The target is a SET domain-containing protein, from a family best known for methylating lysines. The site spans short helices, strands and loops, mixing aromatic side chains with polar and acidic ones.

Target sequence: MDLHPPKKIKICEIKDKGRGVISTENIAQGEIIETCPLIILGEQDSQFIGEKSDTLRHYHLYQQKFNRNCIMLGYASLYNHSFEPNSDIEYENDPKAKILIFRAIKDIGVGEEITWDYNFDNNIVEFMPANQNE

The binder is an antibody Fv, numbered sequentially along each chain. Starting design: VH: DVKLVESGGGLVKPGGSLKLSCAASGFKVKHFRMSWVRQTPEKRLEWVAIIKSRKNKKYYSDSVKGRFTISRDNAKNTLYLQMSSLKSEDTAMYYCTRGPGSFKRLREREYWGQGTSVTVSS VL: DIQMTQSPASLSASVGETVTITCRASGNIFFNVAWYQQKQGKSPQLLVYNAFFLEDGVPSRFSGSGSGTQYSLKINSLQPEDFGSYYCQHSGSPPLTFGGGTKLEIK

In silico complex, binder last:
Amino acid sequence: MDLHPPKKIKICEIKDKGRGVISTENIAQGEIIETCPLIILGEQDSQFIGEKSDTLRHYHLYQQKFNRNCIMLGYASLYNHSFEPNSDIEYENDPKAKILIFRAIKDIGVGEEITWDYNFDNNIVEFMPANQNE
Amino acid sequence: DVKLVESGGGLVKPGGSLKLSCAASGFKVKHFRMSWVRQTPEKRLEWVAIIKSRKNKKYYSDSVKGRFTISRDNAKNTLYLQMSSLKSEDTAMYYCTRGPGSFKRLREREYWGQGTSVTVSS
Amino acid sequence: DIQMTQSPASLSASVGETVTITCRASGNIFFNVAWYQQKQGKSPQLLVYNAFFLEDGVPSRFSGSGSGTQYSLKINSLQPEDFGSYYCQHSGSPPLTFGGGTKLEIK
């Protein structure tokens, strides 16, 4: 699967939030903002992050689809949180695909910060395809 | 300060109904996973029901599925548990919980209320 | 369904001792374990999430460990405030099953 870098966003400093991501073009509601590859962590890596890491523990997330901790690649690791977000995360339909999709849930104007709700799927099952392998 | 205050517990006969409330302050219930957990007289902890912040998805333990309904009123900032067809094994202390979350890259901790007692006996 | 078998059911120890409480899952739960403390007359409070991480405000004398089906909570240098009951929980997905509990008493 060929993945391309997102073209309508850039990383910048956000006042009082550190780094964040803003739109460089208008993004329509329903448009894919970014498709993010996942690194699926093995048991030893998960244990090391849990026991020893100061930094990586803040950038890994559990994915029920794979029953594994993952590292999300791409700019979306730098999107800031909002309780009134303009984007949302979704899974690719292919059960073997190791990606996450960020989709606009509102029209996003030039210069507007891309945000999502960090509290999504707080370790509770989302719907998964019935043919999910082990 | 985050507070969760349960109410509505009491004594009820088998087959009866009861509605528990959990008044929340210091946060908005619509932003967090909320749940009910009960503790039996034998001190066992049992998960009862969860309502997620996203899309109001609800999950129930098998022991209560079809009999209990979790809900929330965002305007009143209150979580509910409607209990029907009560059985003696539903006798417990019922706790309201707010699940953890994230805000400004900081963890928002989990909170529990003090509980409300439900006794089901003839 | 995942079952959580917690041991021991009861434990007596003195202030200053180190204790370990163990929880065994009936299948691999891949670090989806929480540990709770319940002091006498109080509601349960989360101590450890995702097997390893201390909840905000939990003293560093508490630590979680384990992998696969076997997980432990360790309390170094017990303090008077640590006596009470402890519960493990499968926390990743329903059923969110709790262990049977461990009562930790002053010797």
């Amino acid at each position: 699967m060929d993945l391309h870098p997102p073209k309508k966003i850039k990383i910048c400093e956000i006042k009082d939030k550190g780094r964040g991501v803003i739109s460089t073009e208008n993004i329509a509601q329903g448009e894919i903002i970014e498709t993010c590859p996942l690194i699926i962590l093995g048991e030893q890596d998960s244990q090391f992050i849990g026991e020893k890491s100061d930094t990586l523990r803040h950038y890994h997330l559990y994915q029920q689809k794979f029953n594994r901790n993952c590292i999300m690649l791409g700019y979306a690791s730098l999107y800031n949180h909002s309780f009134e977000p303009n984007s949302d995360i979704e899974y690719e339909n292919d059960p073997k695909a190791k990606i996450l999709i960020f989709r606009a849930i509102k029209d996003i104007g030039v210069g507007e910060e891309i945000t999502w709700d960090y509290n999504f799927d707080n370790n509770i099952v989302e719907f998964m395809p019935a043919n999910q392998n082990e | 300060d985050v507070k969760l205050v349960e109410s509505g517990g009491g004594l009820v006969k088998p087959g009866g109904s009861l509605k528990l409330s959990c008044a929340a302050s210091g946060f908005k219930v619509k932003h967090f996973r909320m749940s009910w957990v009960r503790q039996t007289p034998e001190k066992r902890l049992e998960w009862v029901a969860i309502i997620k912040s996203r899309k109001n998805k609800k999950y129930y333990s098998d022991s209560v599925k079809g009999r209990f309904t979790i809900s929330r009123d965002n305007a009143k900032n209150t979580l509910y548990l409607q209990m029907s067809s009560l059985k003696s094994e539903d006798t417990a202390m019922y706790y309201c919980t707010r699940g953890p979350g994230s805000f400004k890259r900081l963890r928002e901790r989990e909170y529990w209320g003090q509980g409300t007692s439900v006794t089901v006996s003839s | 369904d995942i079952q959580m078998t917690q041991s021991p059911a009861s434990l007596s120890a003195s202030v200053g001792e180190t204790v370990t409480i163990t929880c065994r899952a009936s299948g691999n739960i891949f670090f989806n374990v929480a540990w709770y403390q319940q002091k006498q007359g109080k509601s349960p409070q989360l101590l450890v999430y995702n097997a390893f991480f201390l909840e905000d405000g939990v003293p560093s004398r508490f630590s979680g460990s384990g992998s696969g089906t076997q997980y432990s909570l360790k309390i170094n240098s017990l303090q008077p405030e640590d006596f009470g009951s402890y519960y493990c929980q499968h926390s990743g997905s329903p059923p969110l099953t709790f262990g049977g509990g461990t009562k930790l008493e002053i010797k």

Every structure here, and every gain, loss or tie, is a computational estimate rather than a measurement. Each candidate is built on the parent, the best design so far.

Q: Light-chain F31 rests against target E43, S46 and Q47, while P94 grazes target V125. Would F31Y+P94N be predicted to mature affinity?

A: No, predicted affinity stays flat, and the parent stands. The pose shifts, Y31 keeps only target E43, and N94 brushes target I124. New hydrogen bonds from heavy-chain R105 may offset the lost packing.

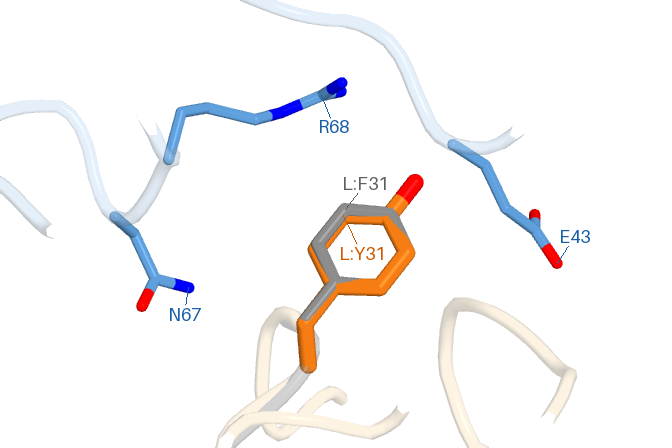
Light-chain F31Y near target E43, N67 and R68, with the old binder laid onto the new pose (old side chain gray, new orange, target blue). These views use one predicted model apiece and draw its polar contacts as dashes; the text counts only contacts that most of the models share.

Q: Light-chain F53, in CDR-L2, lies against target G50, R57 and H60. With F53S as the only difference, would modelled binding remain the same?

A: No, it would increase, and this becomes the parent. Serine only grazes target R57. The contacts do not explain the gain, though a small polar group may suit this spot better than a bulky ring.

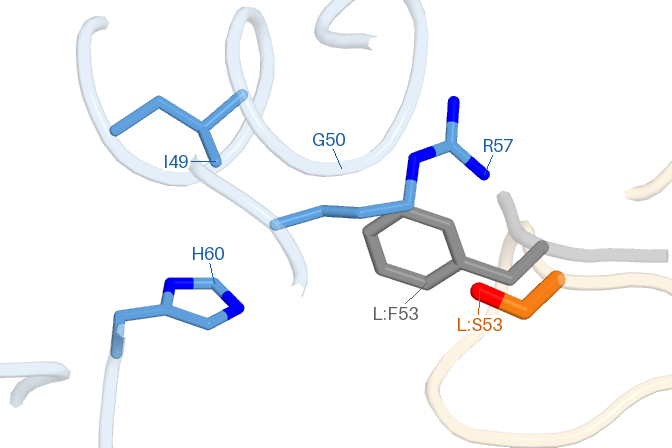
Light-chain F53S with target I49, G50, R57 and H60.

Q: Heavy-chain F32 meets target F83, and light-chain F30 meets target N67 and R68. Would heavy-chain F32Y + light-chain F30G strengthen the predicted grip?

A: No, it weakens, so the parent stays. Y32 still meets target F83, but G30 hardly reaches the target and the pose moves. Losing the light-chain ring is a plausible cause, though neither change is isolated.

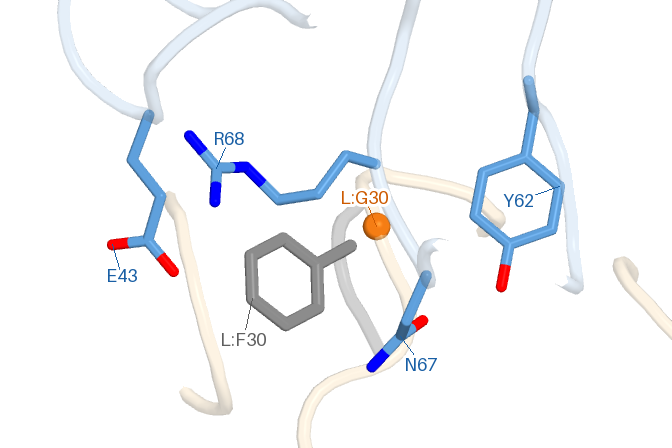
Light-chain F30G with target E43, Y62, N67 and R68.

Q: Heavy-chain R33 touches target D121, and P100 skims target N119. K104, in CDR-H3, lies against target Y59 and Y118 and hydrogen-bonds to H58, S77, Y79 and Y118. Would R33S+P100Y+K104F count as affinity-maturing in the model?

A: Yes, predicted affinity matures, and all three carry forward. S33 and Y100 make little contact. In a shifted pose, F104 keeps the backbone bonds to target H58 and nestles among Y59, L61, M72, W116 and Y118, while heavy-chain R105 picks up bonds to target S77 and Y118. That hydrophobic pocket probably suits a ring better than a charge, though the credit is shared.

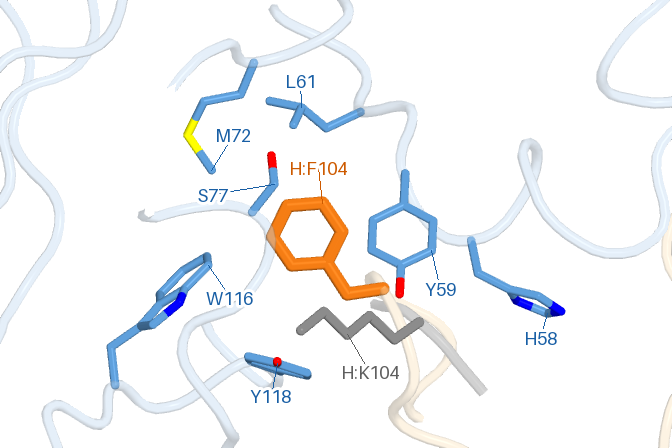
Heavy-chain K104F with target H58, Y59, L61, M72, W116 and Y118.

Q: Heavy-chain F32, in CDR-H1, sits against target F83. If F32K were the only difference, would computed binding hold steady?

A: No, it would fall sharply, and the change is dropped. Lysine scarcely touches target F83, suggesting that ring-to-ring packing matters here.

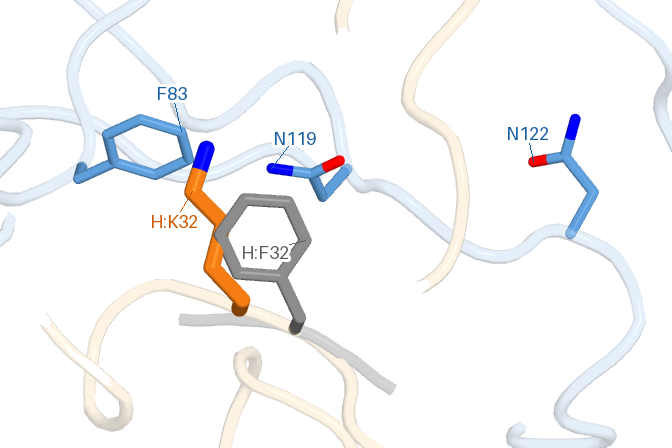
Heavy-chain F32K with target F83, N119 and N122.

Q: Heavy-chain L106 contacts target H81, Y118 and N119. Would L106V tighten the modelled grip?

A: No, predicted binding stays roughly where it was, and leucine remains. Valine keeps target Y118 and trades the others for F120, so a smaller hydrophobic side chain seems adequate.

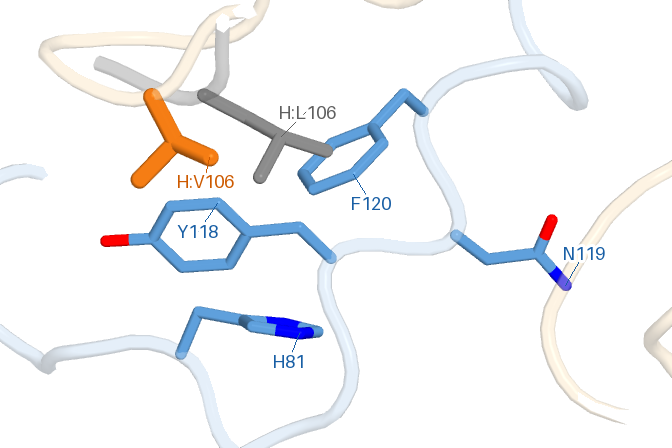
Heavy-chain L106V with target H81, Y118, N119 and F120.

Q: Heavy-chain F32 touches target F83. Light-chain F30 touches target Y62, R68 and N69, and F52 covers target Q47, G50 and E51. Would heavy-chain F32Y + light-chain F30G+F52Y be expected to mature affinity?

A: No, predicted affinity erodes, and the parent is kept. Both tyrosines preserve the old contacts, while G30 only skims target Y62 and the pose shifts. The missing ring is again the likeliest suspect.

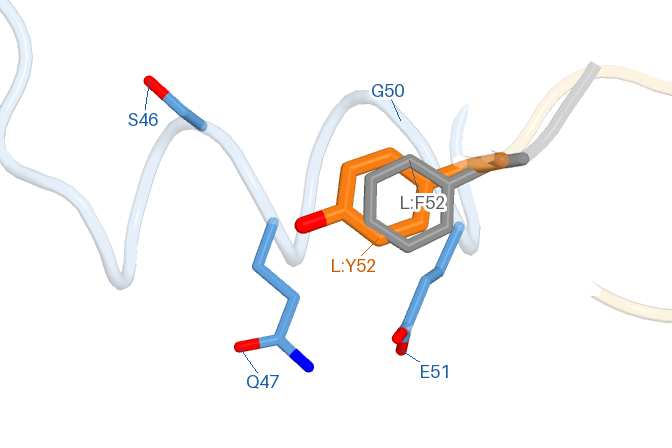
Light-chain F52Y with target S46, Q47, G50 and E51.

Q: Heavy-chain F104 fills the hydrophobic pocket, R105 bonds to target Y59, S77, Y79, N80 and Y118, and light-chain F52 covers target Q47, G50 and E51. With heavy-chain F104V+R105G + light-chain F52V, would predicted binding be unchanged?

A: No, it would drop steeply, and the parent stays. The model cannot place this candidate with confidence, so its contacts are unknown. Shrinking three large interface side chains probably removes too much support.

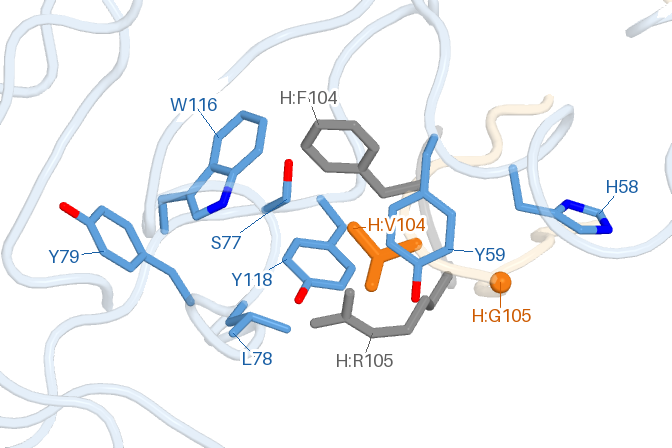
Heavy-chain F104V+R105G with target H58, Y59, S77, Y79, W116 and Y118.

Q: Heavy-chain F103 leans on target L61, W116 and Y118, while E108 has no stable contact. Would F103Q+E108H firm up the predicted grip?

A: Yes, modelled binding strengthens, and both join the parent. Q103 lies against target F120, H108 hydrogen-bonds to target N119, and heavy-chain F104 adds target H60. The new bond may help, as may easing crowding between neighbouring rings, but the two changes cannot be separated.

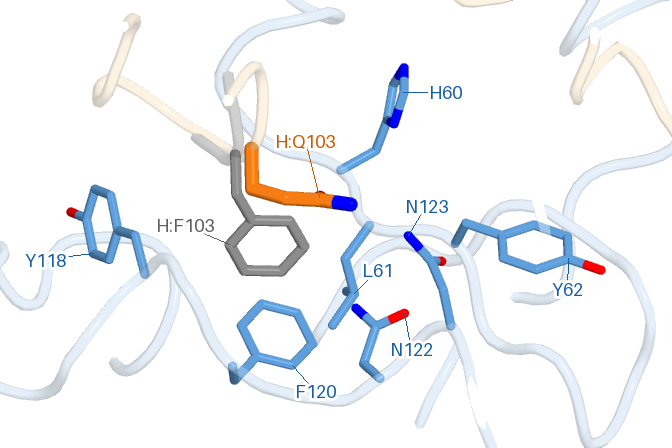
Heavy-chain F103Q with target H60, L61, Y118 and F120.

Q: Light-chain F31 touches target E43, S46 and Q47, L54 has no lasting contact, and S93 hydrogen-bonds to target Q64. Would F31Y+L54R+S93I mature computed affinity?

A: No, it erodes, and none is kept. Y31 bonds to the backbone of target E43 but leaves Q47, R54 stays unengaged, and I93 meets target Y62, Q64 and N123. Light-chain F30 loses some packing and heavy-chain H108 its bond, which may outweigh those additions.

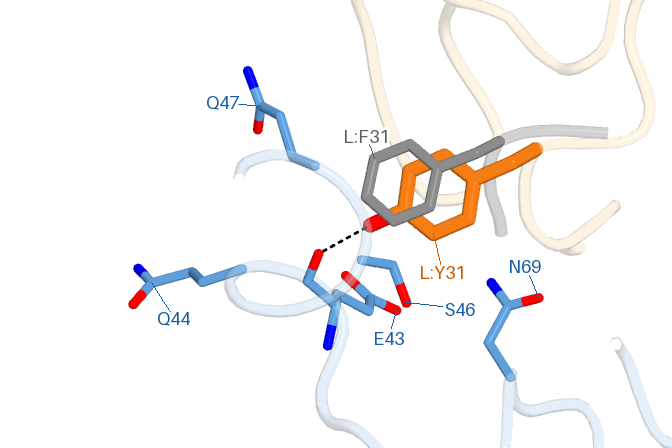
Light-chain F31Y with target E43, S46 and Q47.

Q: Heavy-chain R107 has no regular partner, while light-chain F30 spans target E43, S46, Y62 and N67 through N69. Would modelled binding stay the same with heavy-chain R107P + light-chain F30G?

A: No, it would decrease greatly, so the parent holds. P107 reaches target M128, but G30 gives up most of the ring's packing. The pose shifts, and heavy-chain F104 and H108 lose hydrogen bonds, perhaps because proline distorts CDR-H3.

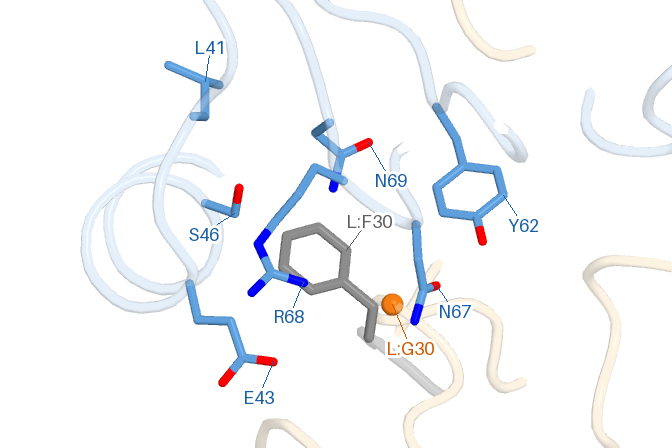
Light-chain F30G with target E43, S46, Y62, N67, R68 and N69.

Q: Heavy-chain R105 lies along target H58, Y59 and Y118, bonding to Y118 and the backbone of S77 and Y79. R107 has no steady partner. Would R105L+R107T strengthen the computed grip?

A: No, it weakens greatly, and both are discarded. L105 touches only target H58, and T107 stays unengaged. Leucine's side chain cannot donate hydrogen bonds, which likely explains much of the loss.

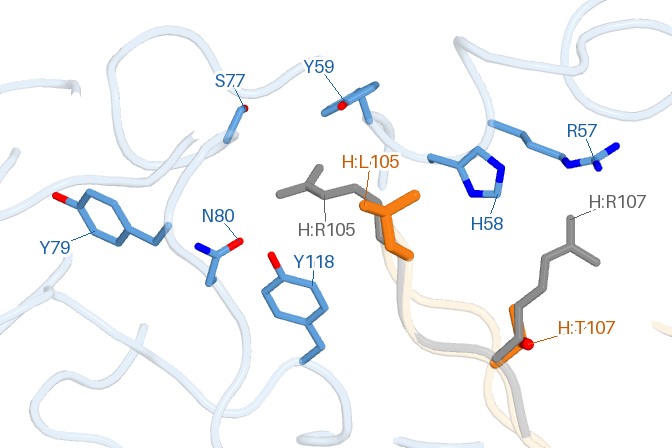
Heavy-chain R105L+R107T with target H58, Y59, S77, Y79 and Y118.

Q: Heavy-chain L106 rests on target H81 and Y118, and light-chain G92 grazes target N123. Would heavy-chain L106A + light-chain G92S be predicted to mature affinity?

A: No, predicted affinity declines, leaving the parent in place. A106 keeps only target Y118, and S92 makes a backbone bond to target Q64. The pose shifts and heavy-chain H108 loses its bond. Alanine may be too small where valine sufficed, though G92S could also be responsible.

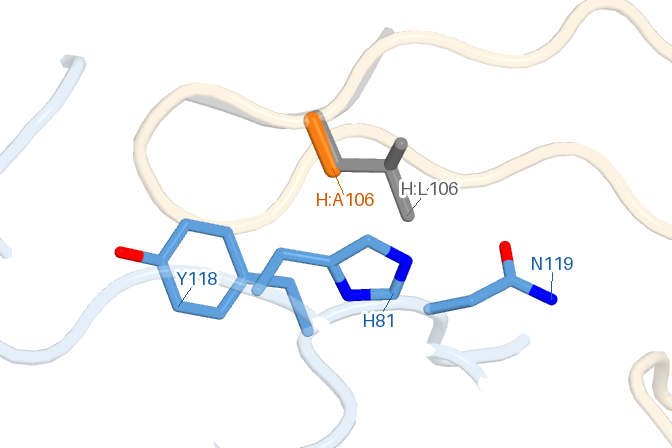
Heavy-chain L106A with target H81, Y118 and N119.

Q: In CDR-L3, light-chain S93 hydrogen-bonds to target Q64, and P94 has no stable contact. With S93I+P94M, would predicted binding remain the same?

A: No, it would increase, giving a new parent. I93 packs against target Y62 and Q64, while M94 meets target N123 and bonds to it through the backbone, something proline's nitrogen cannot do. S93I also appeared in a losing candidate, so the gain may depend on M94 or on leaving out the earlier companions.

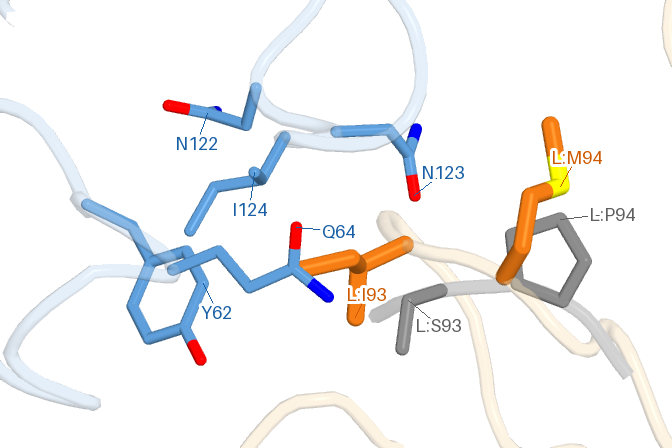
Light-chain S93I+P94M with target Y62, Q64 and N123.

Q: Heavy-chain F32 meets target F83, and light-chain N32 skims target Y62. Would heavy-chain F32Y + light-chain N32D improve the modelled grip?

A: No, it weakens sharply, and the parent stays. Y32 keeps target F83, D32 loses contact, and heavy-chain K55 and Y59 let go of target D88 and D121, respectively. The added charge or hydroxyl could be at fault; the contacts do not settle which.

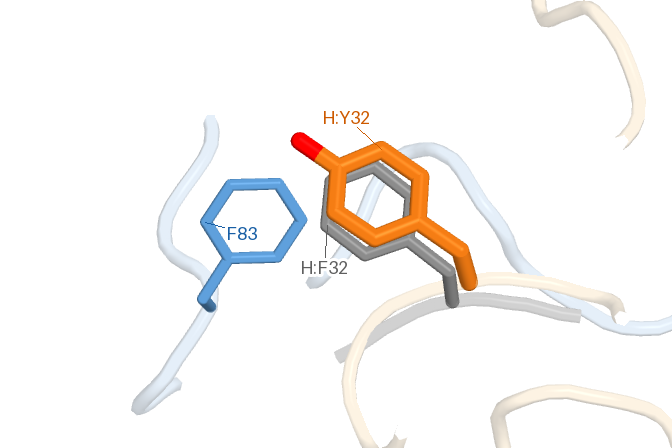
Heavy-chain F32Y with target F83.

Q: Heavy-chain F32 touches target F83, R107 has no steady partner, and light-chain F31 touches target E43, S46 and Q47. Would heavy-chain F32Y+R107P + light-chain F31Y mature affinity in the model?

A: No, predicted affinity erodes badly, and none carries forward. Y32 retains target F83, P107 is unengaged, and Y31 bonds to target E43 but leaves S46 and Q47. The pose shifts, and the links to target D88 and D121 break again. Both candidates with R107P fare very poorly, hinting at loop strain.

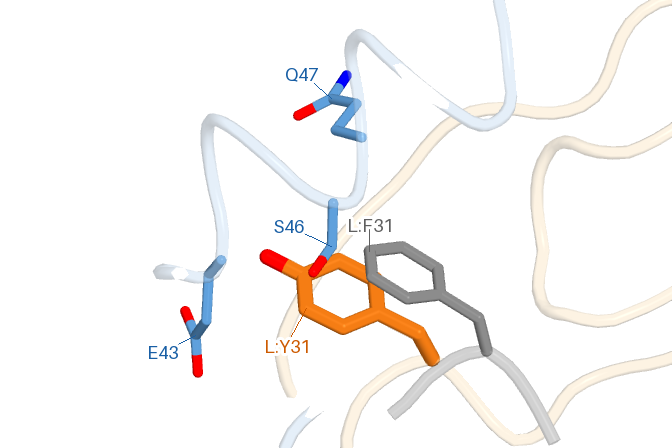
Light-chain F31Y with target E43, S46 and Q47.

Q: Heavy-chain K58, in CDR-H2, makes no lasting target contact. If K58H were the only difference, would computed binding remain the same?

A: Yes, about the same, so lysine stays. Histidine is equally unengaged, and a new salt bridge from heavy-chain K57 to target D121 brings no clear benefit.

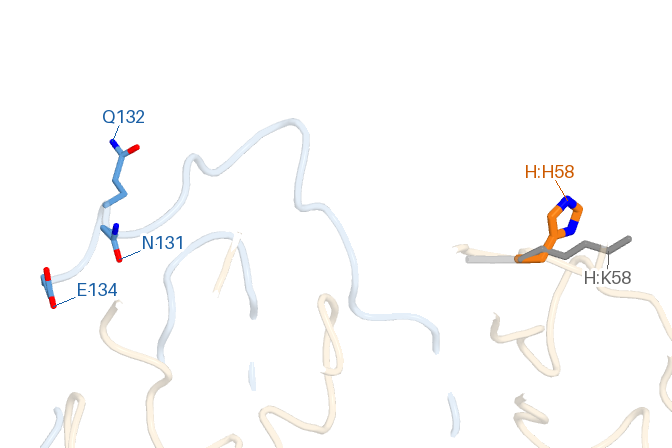
Heavy-chain K58H with target N131, Q132 and E134.

The best design carries heavy-chain R33S+P100Y+F103Q+K104F+E108H and light-chain F53S+S93I+P94M. It is predicted to bind far better than the start, with a confidently modelled interface.

Final design: VH: DVKLVESGGGLVKPGGSLKLSCAASGFKVKHFSMSWVRQTPEKRLEWVAIIKSRKNKKYYSDSVKGRFTISRDNAKNTLYLQMSSLKSEDTAMYYCTRGYGSQFRLRHREYWGQGTSVTVSS VL: DIQMTQSPASLSASVGETVTITCRASGNIFFNVAWYQQKQGKSPQLLVYNAFSLEDGVPSRFSGSGSGTQYSLKINSLQPEDFGSYYCQHSGIMPLTFGGGTKLEIK

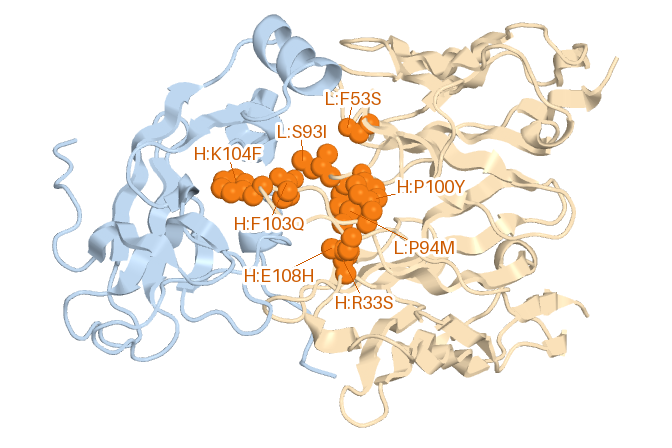
The final complex, with the target pale blue, the binder pale orange and the changed side chains as orange spheres.

The predictions favor an interface centred on CDR-H3: an aromatic ring at heavy-chain 104 in the pocket of target Y59, L61, M72, W116 and Y118, arginine at 105 bonding to the backbone of target S77 and Y79, and leucine or valine at 106. Polar side chains suit heavy-chain 103 and 108, at least together.

Around that core, they favor phenylalanine at heavy-chain 32 against target F83, retained rings at light-chain 30, 31 and 52, a small serine at light-chain 53, and paired hydrophobic residues at light-chain 93 and 94. Heavy-chain lysines pair with target E84 and D88 in the final model.

The clearest change to avoid is lysine at heavy-chain 32. On evidence from combined changes only, the predictions also disfavor tyrosine there, glycine at light-chain 30, aspartate at light-chain 32, proline at heavy-chain 107, and shrinking heavy-chain 104 or 105.